The target was a carboxypeptidase regulatory-like domain-containing protein from Burkholderiaceae.

Target sequence: MNPSNGTVGGSSTDMSSAGNTNGGGMPQVQQQGGVEFVSGGVGLDESKALQAARSQWPLSLRFTDRNAEFLADVRVQIVDARGASVLNATSRGPYMLVRVRPGRYTVHVSHNGIDKTSAVTVGSNGSARASFVW

Starting minibinder sequence: DDSRAPFDAIIENIDEESETLVAEFRWRGRDIELVYDKSEGRIYLADSTEGKELEFVRASDEHFKRVVRLLKSRPMSLRELIEELRKA

A model of the two together, with the target as the first chain:
């Protein structure tokens, strides 16, 4: 075991996808209440990794301004068809990928005090996408 | 480049209860995204592979749906798509 506190560059010594990035650019996958999600895409490596991963996740959200510039710090709340909360998280970049079961969801987003809503249906196959523009 | 090619639909979210309608297409190796924002009454067209806005127009949801149907019906160039958007 090599403690790396003070090492220039990466700060992780033995982490997998549960810790820091080991390369490839993907941000760390997180969990909230048993729901896996990942958010990021600030910076080229993260953006490319998340773009490539979008089709592998059942729900993919994208956040941009009207010039298609990437946004971060979007407040996201996802509820299921019964109105139960699925996820309440703040984005770390233009992408948020969420692993949810097939079903119908409502996605509420807020950026700079402007709220938007989209209903999405996640099928048994493929990937559902929602995009929000400010 | 004015080359015509099919727009192959990837995803459509056109739920009438949504404030935002979305259609994404694969076109000549690019991800092309159309977003209709009801609160603003506008359609945004973007090349989401490059993260670049190509166009936006004032429009209705009927115009958005018409453009999406056109993209499914025949090959087009991006210039032709932009011209169709501008007909709102």
């Amino acid at each position: 075991m090599n403690p790396s506190n003070g090492t220039v560059g990466g700060s992780s010594t033995d982490m997998s996808s549960a810790g820091n990035t080991n390369g490839g650019g993907m941000p760390q996958v997180q969990q909230q209440g048993g729901v896996e999600f990942v958010s990021g895409g600030v910076g080229l490596d993260e953006s490319k990794a998340l773009q490539a991963a979008r089709s592998q996740w059942p729900l993919s959200l994208r956040f941009t301004d009207r010039n298609a510039e990437f946004l971060a710090d979007v407040r996201v709340q996802i509820v299921d068809a019964r109105g139960a909360s699925v996820l309440n998280a703040t984005s770390r970049g233009p992408y948020m990928l969420v692993r949810v079961r097939p079903g119908r969801y409502t996605v509420h987003v807020s950026h700079n005090g402007i709220d938007k809503t989209s209903a999405v249906t996640v099928g048994s196959n493929g990937s559902a996408r929602a995009s929000f523009v400010w | 480049d004015d080359s015509r090619a099919p727009f192959d639909a990837i995803i459509e979210n056109i739920d009438e209860e949504s404030e935002t309608l979305v259609a994404e297409f694969r076109w000549r190796g690019r991800d092309i995204e159309l977003v209709y924002d009801k609160s603003e009454g506008r359609i945004y067209l973007a090349d989401s592979t490059e993260g670049k806005e190509l166009e936006f127009v004032r429009a209705s949801d009927e115009h958005f749906k018409r453009v999406v149907r056109l993209l499914k019906s025949r090959p087009m160039s991006l210039r032709e798509l932009i011209e169709e958007l501008r007909k709102a």

All structures and binding outcomes below were predicted computationally, and none was measured.

## Variant 1: V22M

V22, in the binder's second strand, was replaced by methionine. Its contacts were unknown because the starting design could not be placed reliably on the target. Once V22M was introduced, the design became a far tighter predicted binder and was adopted as the parent. M22 packed against target R129 and S131, suggesting that the longer, flexible side chain reached a surface that valine could not.

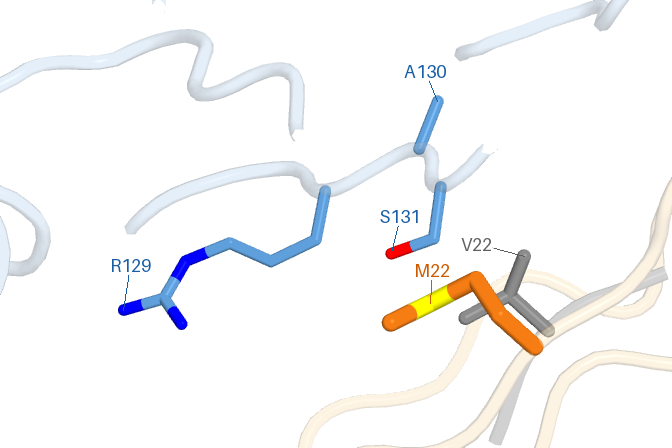
V22M beside target R129, A130 and S131, with the old side chain in gray, the new one in orange and target residues in blue. These views use one predicted model apiece and draw its polar contacts as dashes; the description keeps to bonds found in a majority of the models.

## Variant 2: S18Q

Binder loop residue S18, here changed to glutamine, had rested against target S118 and hydrogen-bonded to it and to the backbone of A119. Under S18Q, the predicted interface became far weaker, and the parent was retained. No dependable binding arrangement emerged. Glutamine can also form hydrogen bonds, but its polar group probably extended too far to reproduce the close fit of serine.

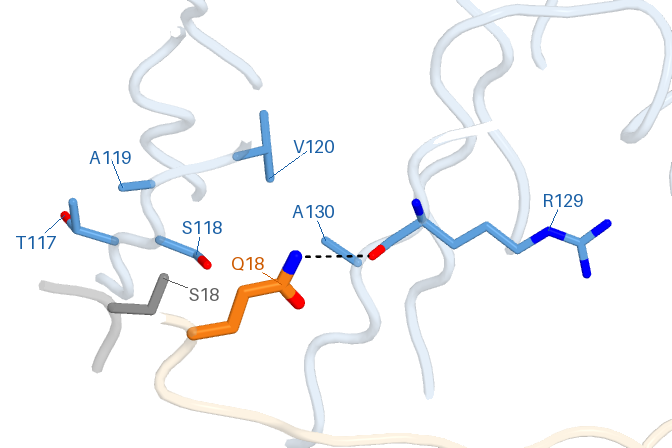
S18Q with nearby target residues, including T117, S118 and A119.

## Variant 3: T20S

T20S removed a methyl group from a second-strand residue that only grazed target T117, S118, S131 and F132. With this mutation, computed binding came out about equal to that of the parent, which kept T20. S20 hydrogen-bonded through its backbone to target S118 and lay against F132, while binder R42 moved close to the similarly charged target R66. The methyl group apparently mattered little, or small gains and losses cancelled.

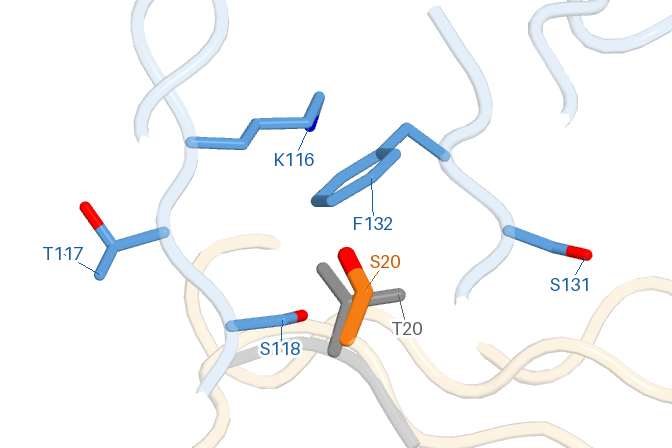
T20S near target T117, S118, S131 and F132.

## Variant 4: D37F

D37, in the binder's third strand, formed a salt bridge with target K116 and was mutated to phenylalanine. Once D37F was in place, the design was predicted to bind far more weakly and was set aside. Its position on the target became uncertain. An uncharged aromatic ring cannot replace a carboxylate in a salt bridge, so the lost charge pair was a likely cause, perhaps compounded by bulk.

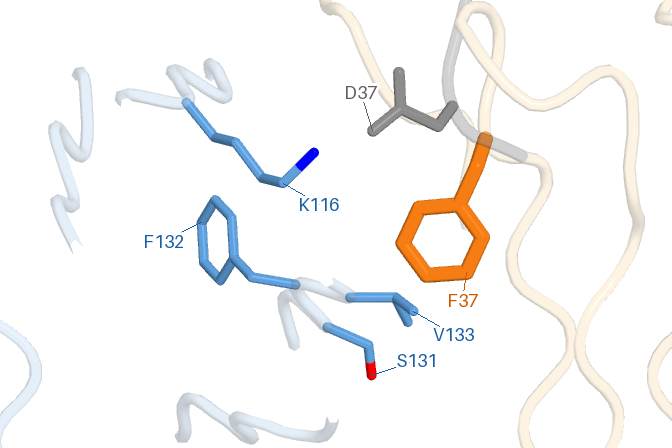
D37F with target K116, S131, F132 and V133.

## Variant 5: S48L

Leucine replaced binder loop residue S48, which made only marginal contact with target Q51, R62 and F70. Under S48L, the modelled interface became far stronger, and V22M/S48L became the parent. L48 packed against target R62 and A68, plausibly covering nonpolar surface on the arginine stem and the alanine that serine had left exposed. Elsewhere, hydrogen bonding to the target T117 backbone passed from binder E19 to T20. Binder S18 also settled against target A119, while binder E53 left target N67.

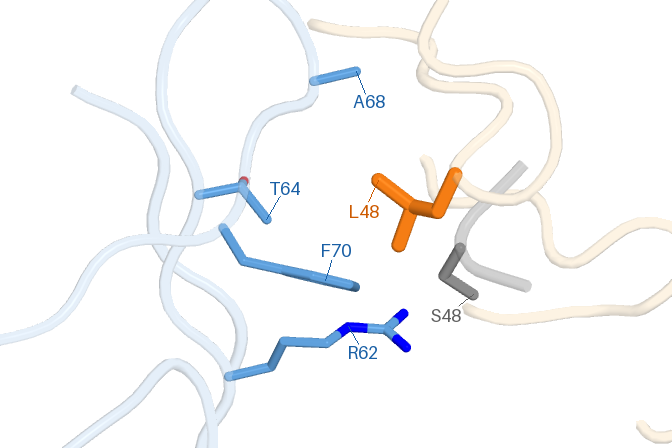
S48L beside target R62, T64, A68 and F70.

## Variant 6: D31K

D31K reversed the charge of a third-strand residue that just brushed target Q51. With D31K, predicted binding came out far weaker than for the parent, and the mutation was dropped. K31 touched Q51 just as lightly, and binder E53 regained its contact with target N67. These contacts did not explain the loss, although a longer-range electrostatic effect was possible at a site so rich in arginine.

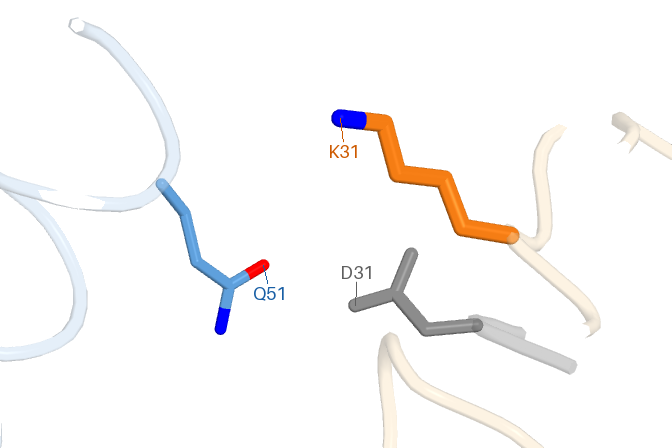
D31K and target Q51.

## Variant 7: E19I

Binder loop residue E19, which lay against target T117, was changed to isoleucine. Once E19I was introduced, the design became a much weaker binder in the prediction, so E19 was kept. I19 scarcely reached T117. Binder N13 lost its hydrogen bond to the target A119 backbone, S18 its packing against A119, and T20 its backbone pairing with T117. The branched, nonpolar side chain may have shifted the loop and its neighbors out of alignment.

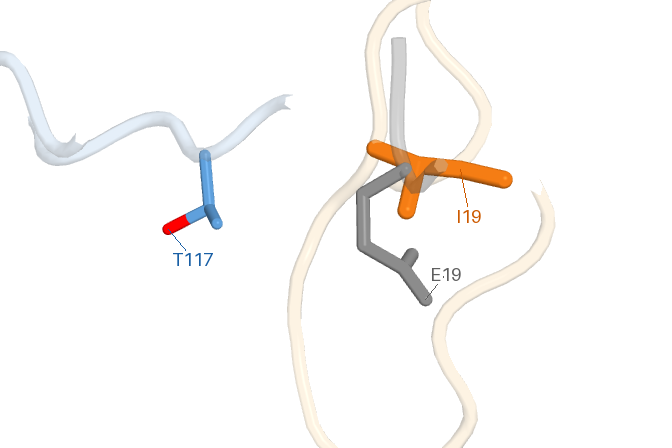
E19I next to target T117.

## Variant 8: E33I

Isoleucine was substituted for E33, a third-strand binder residue that formed a salt bridge with target R62 and a hydrogen bond with S131. Under E33I, the computed interface became far weaker, and the parent was unchanged. I33 rested on S131 but could make neither polar interaction. Binder V35 also lost contact with S131, and binder Y44 lost its hydrogen bond to target R66. Nonpolar packing appeared to be a poor substitute for the carboxylate.

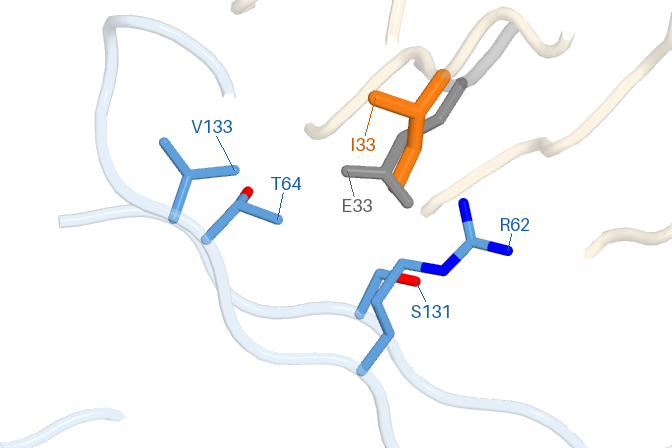
E33I with target R62, T64, S131 and V133.

## Variant 9: D15A

D15A truncated a binder loop residue that formed a salt bridge with target R104. With D15A, modelled binding came out far weaker than for the parent, and aspartate was retained. A15 only skimmed target A119. Binder E17 replaced S18 in packing against A119, binder T20 lost a hydrogen bond to the target T117 backbone, and binder V35 drew away from target S131. The salt bridge probably helped to position the loop as well as supplying attraction.

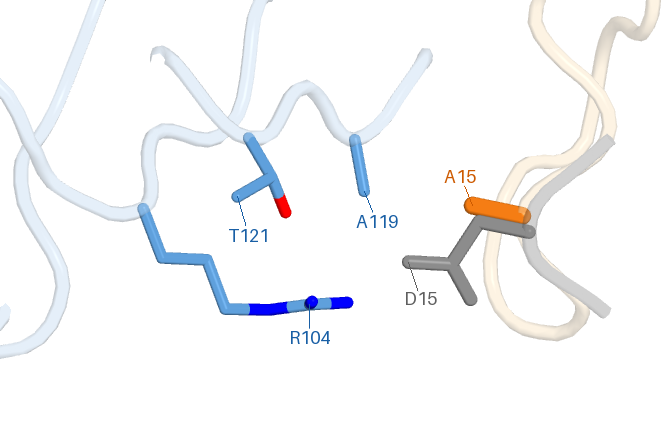
D15A near target R104, A119 and T121.

## Variant 10: L48I

Binder L48, whose side chain met target R62 and A68, was exchanged for its isomer isoleucine. Once L48I was made, the design became a tighter predicted binder and took over as the parent, carrying M22 and I48. I48 kept the R62 contact and packed against target F70 instead of A68. Binder E33 gained packing with target S131, and binder E53 with target N67. Since the side chain's size was unchanged, branching nearer the backbone probably gave a better fit.

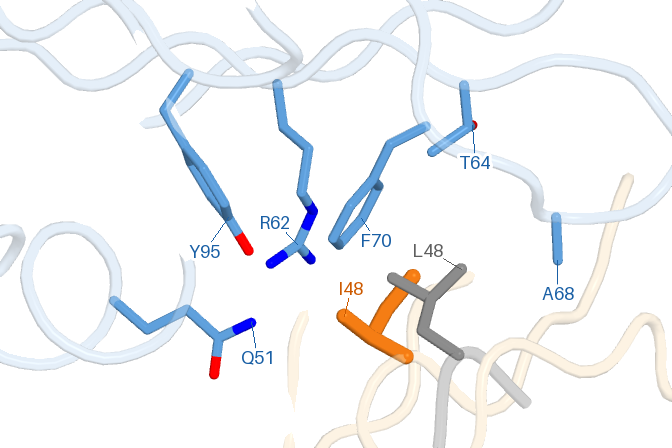
L48I among target residues including R62, A68 and F70.

## Variant 11: F56E

F56, in the binder's fifth strand, had no persistent contact with the target and was mutated to glutamate. Under F56E, the predicted interface became neither stronger nor weaker, and the mutation was not carried forward. E56 did form a salt bridge with target R66. That arginine already interacted with binder E40 and Y44, so a further partner may have added little once the cost of shedding water was paid.

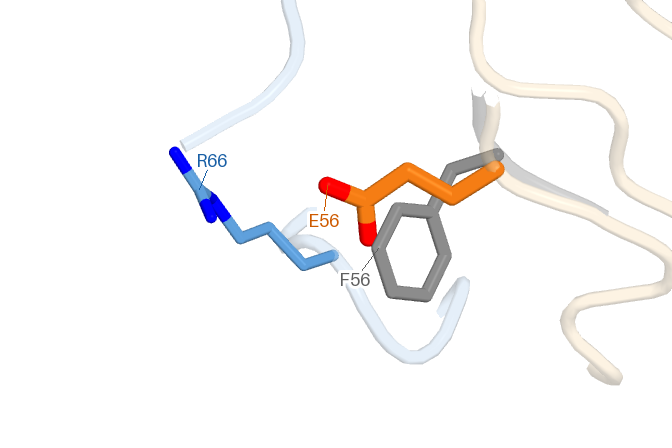
F56E and target R66.

## Variant 12: D61E

D61E lengthened an acidic side chain in the binder's first helix that had no lasting target contact. With D61E, computed binding came out weaker than for the parent, which was retained. E61 likewise stayed clear of the target, yet contacts were lost between binder S18 and target A119, binder T20 and target S118, and binder V35 and target S131. Nothing at the mutated position explained these changes, so any effect was presumably indirect.

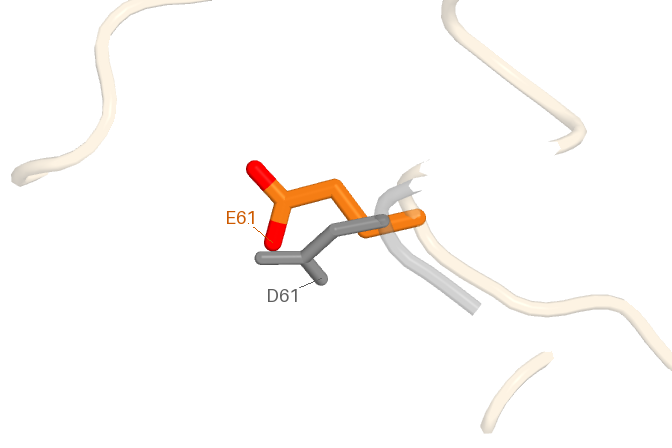
D61E, with no target residue near enough to be drawn.

## Variant 13: S18W

Tryptophan replaced binder S18, which in this parent packed against target S118 and A119 and hydrogen-bonded to S118 and the A119 backbone. Once S18W was introduced, the design was expected to bind far more weakly and was discarded. W18 found no stable contact. Binder T20 lost a hydrogen bond to the target T117 backbone and its packing with F132, although binder D31 gained a hydrogen bond to target Q51. Together with S18Q, this suggested that the loop needed a small polar residue here.

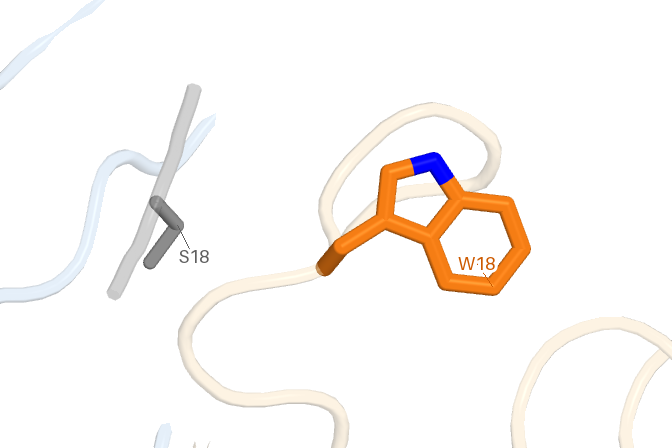
S18W, with the old binder overlaid on the new pose and no target residue close enough to draw.

## Variant 14: D31N

Binder D31, still only in glancing contact with target Q51, was changed to its neutral counterpart asparagine. Under D31N, the modelled interface became far weaker, so D31 stayed. N31 remained at the edge of Q51, while binder T20 lost its backbone hydrogen bond to target S118 and binder E33 its packing with target S131. Local contacts again offered no explanation. Both lysine and asparagine removed the negative charge, which may have attracted the basic target surface from a distance.

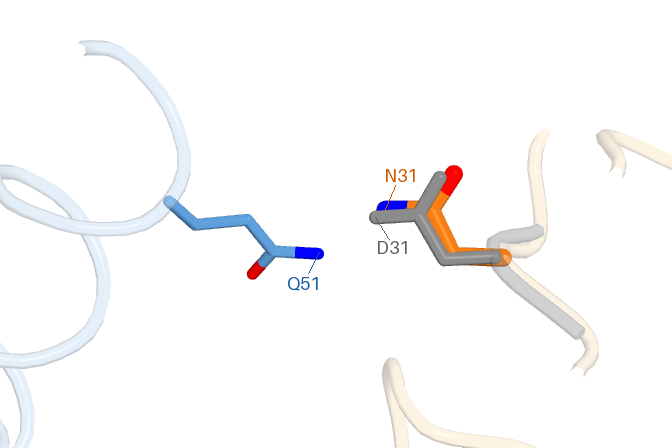
D31N beside target Q51.

## Variant 15: I11V

I11V shortened a first-strand binder residue that leaned against target R129. With I11V, predicted binding came out about level with the parent, which kept I11. V11 preserved the R129 contact, suggesting that either branched nonpolar residue could serve. Binder E24 stopped packing against R129 but gained a hydrogen bond to target S131, and binder E33 gained a hydrogen bond to target T64.

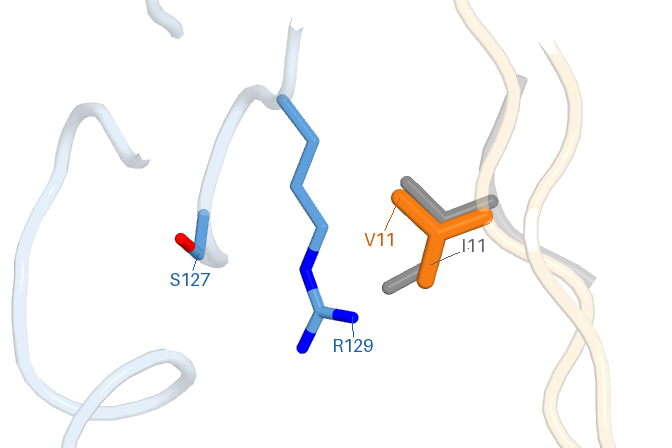
I11V with target S127 and R129.

## Variant 16: N13V

N13, in the binder's first strand, hydrogen-bonded to target S118 and to the backbones of A119 and R129, and was replaced by valine. Once N13V was in place, the design became a far weaker predicted binder and was not kept. V13 made no sustained target contact, and binder T20 lost its hydrogen bonds to target T117 and S118. The asparagine amide, which can both donate and accept hydrogen bonds, probably secured a network that valine could not support.

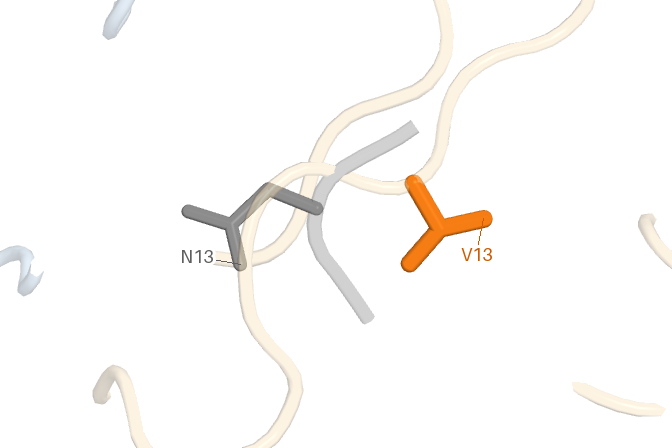
N13V, with the old binder superimposed on the new pose and no target residue within drawing distance.

## Variant 17: G51Y

G51Y added an aromatic side chain at a fifth-strand binder position that lightly touched target N67 and A68. Under G51Y, the computed interface became weaker, and glycine was retained. Y51 hydrogen-bonded to target S47 and packed against target F70, so its contacts did not account for the decline. The binder may have relied on the small size or backbone freedom of glycine.

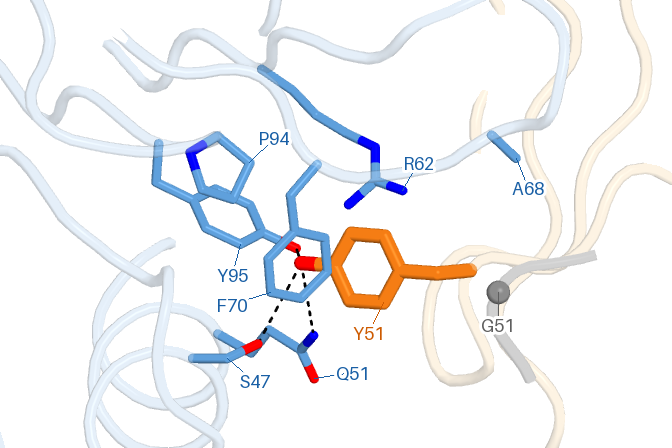
Binder mutation G51Y among target residues including S47, A68 and F70.

## Variant 18: A46W

A46, in the binder's fourth strand, made slight contact with target A68 and was enlarged to tryptophan. With A46W, modelled binding came out far weaker than for the parent, which remained unchanged. W46 packed against target T64, A68 and V133, while binder I48 reached target Q51 and binder D15 reached target A119. However, binder S18 lost its packing with A119, and backbone pairing with target T117 slipped from binder T20 to E19. The bulky ring may have acted as a wedge that shifted the binder.

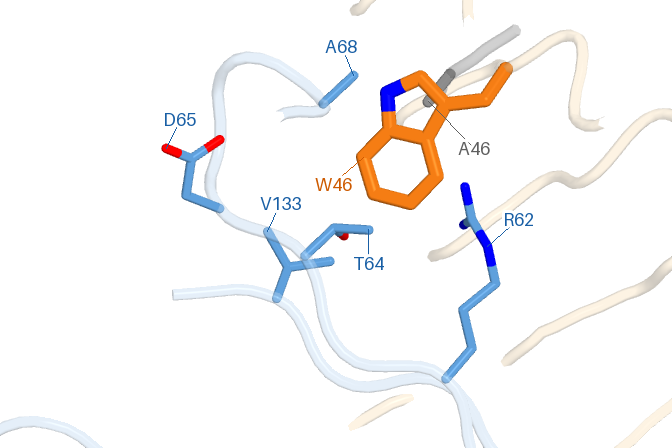
A46W with target residues including T64, A68 and V133.

## Variant 19: I48F

Phenylalanine replaced binder I48, which sat against target R62 and F70. Once I48F was introduced, the design became a weaker predicted binder, and I48 was kept. F48 contacted target T64 and A68 as well as R62 and F70. Binder T20, however, lost its backbone hydrogen bond to target S118 and its packing with F132, and binder E33 no longer packed against target S131. The ring probably overfilled a site better suited to a medium-sized aliphatic residue.

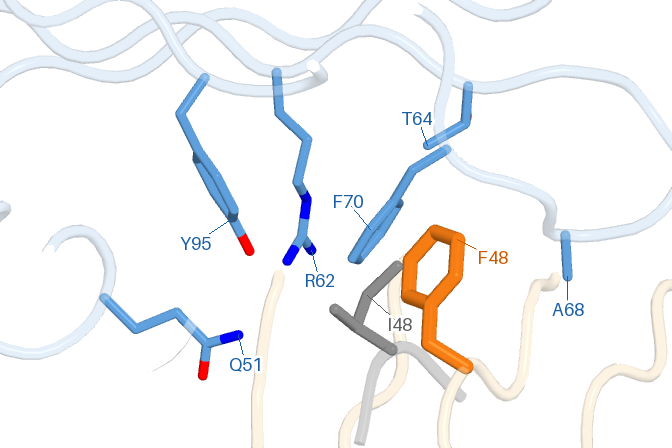
I48F near target R62, T64, A68 and F70.

## Final design and target preferences

The best design was V22M/S48I, obtained as variant 10, and it was predicted to bind far more strongly than the starting design, with a confidently modelled interface.

Final sequence: DDSRAPFDAIIENIDEESETLMAEFRWRGRDIELVYDKSEGRIYLADITEGKELEFVRASDEHFKRVVRLLKSRPMSLRELIEELRKA

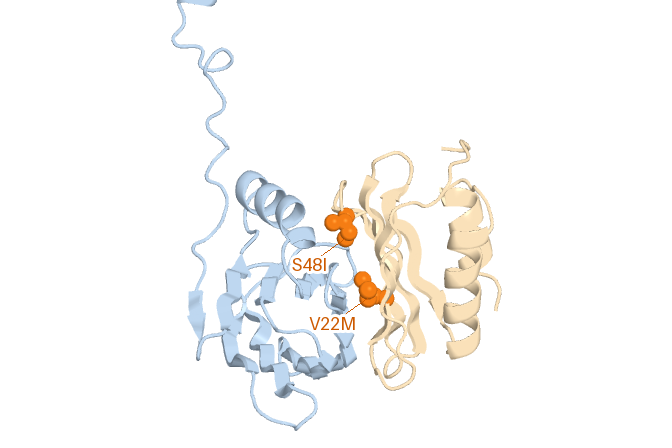
The whole final complex, with the target in pale blue, the binder in pale orange and side chains that differ from the start as orange spheres.

The predictions favored compact polar residues at binder positions 13, 18 and 20, where asparagine, serine and threonine hydrogen-bonded along the target strand from T117 to A119. They also favored acidic side chains opposite the target's basic ones: binder D15 with R104, E33 with R62, and D37 with K116. Aspartate was preferred at binder position 31 despite minimal contact. Binder E24 formed salt bridges with target R54, R62 and R129, and binder E40 with target R66 and K116, although neither was varied.

For packing, the predictions favored methionine at binder position 22, against target R129 to S131, and isoleucine at position 48, against target R62 and F70, where it outperformed leucine, phenylalanine and especially serine. Binder I11 and the untested V35, Y44 and E53 supplied further packing. Valine was tolerated at position 11, as was serine at position 20.

The changes to avoid, according to the predictions, were removing the tested acidic residues (including binder E19), making position 13 nonpolar, enlarging S18, and placing aromatic bulk at positions 46, 48 or 51. Additional contacts did not by themselves improve predicted binding, particularly when they came at the expense of the existing hydrogen bonds to the target strand.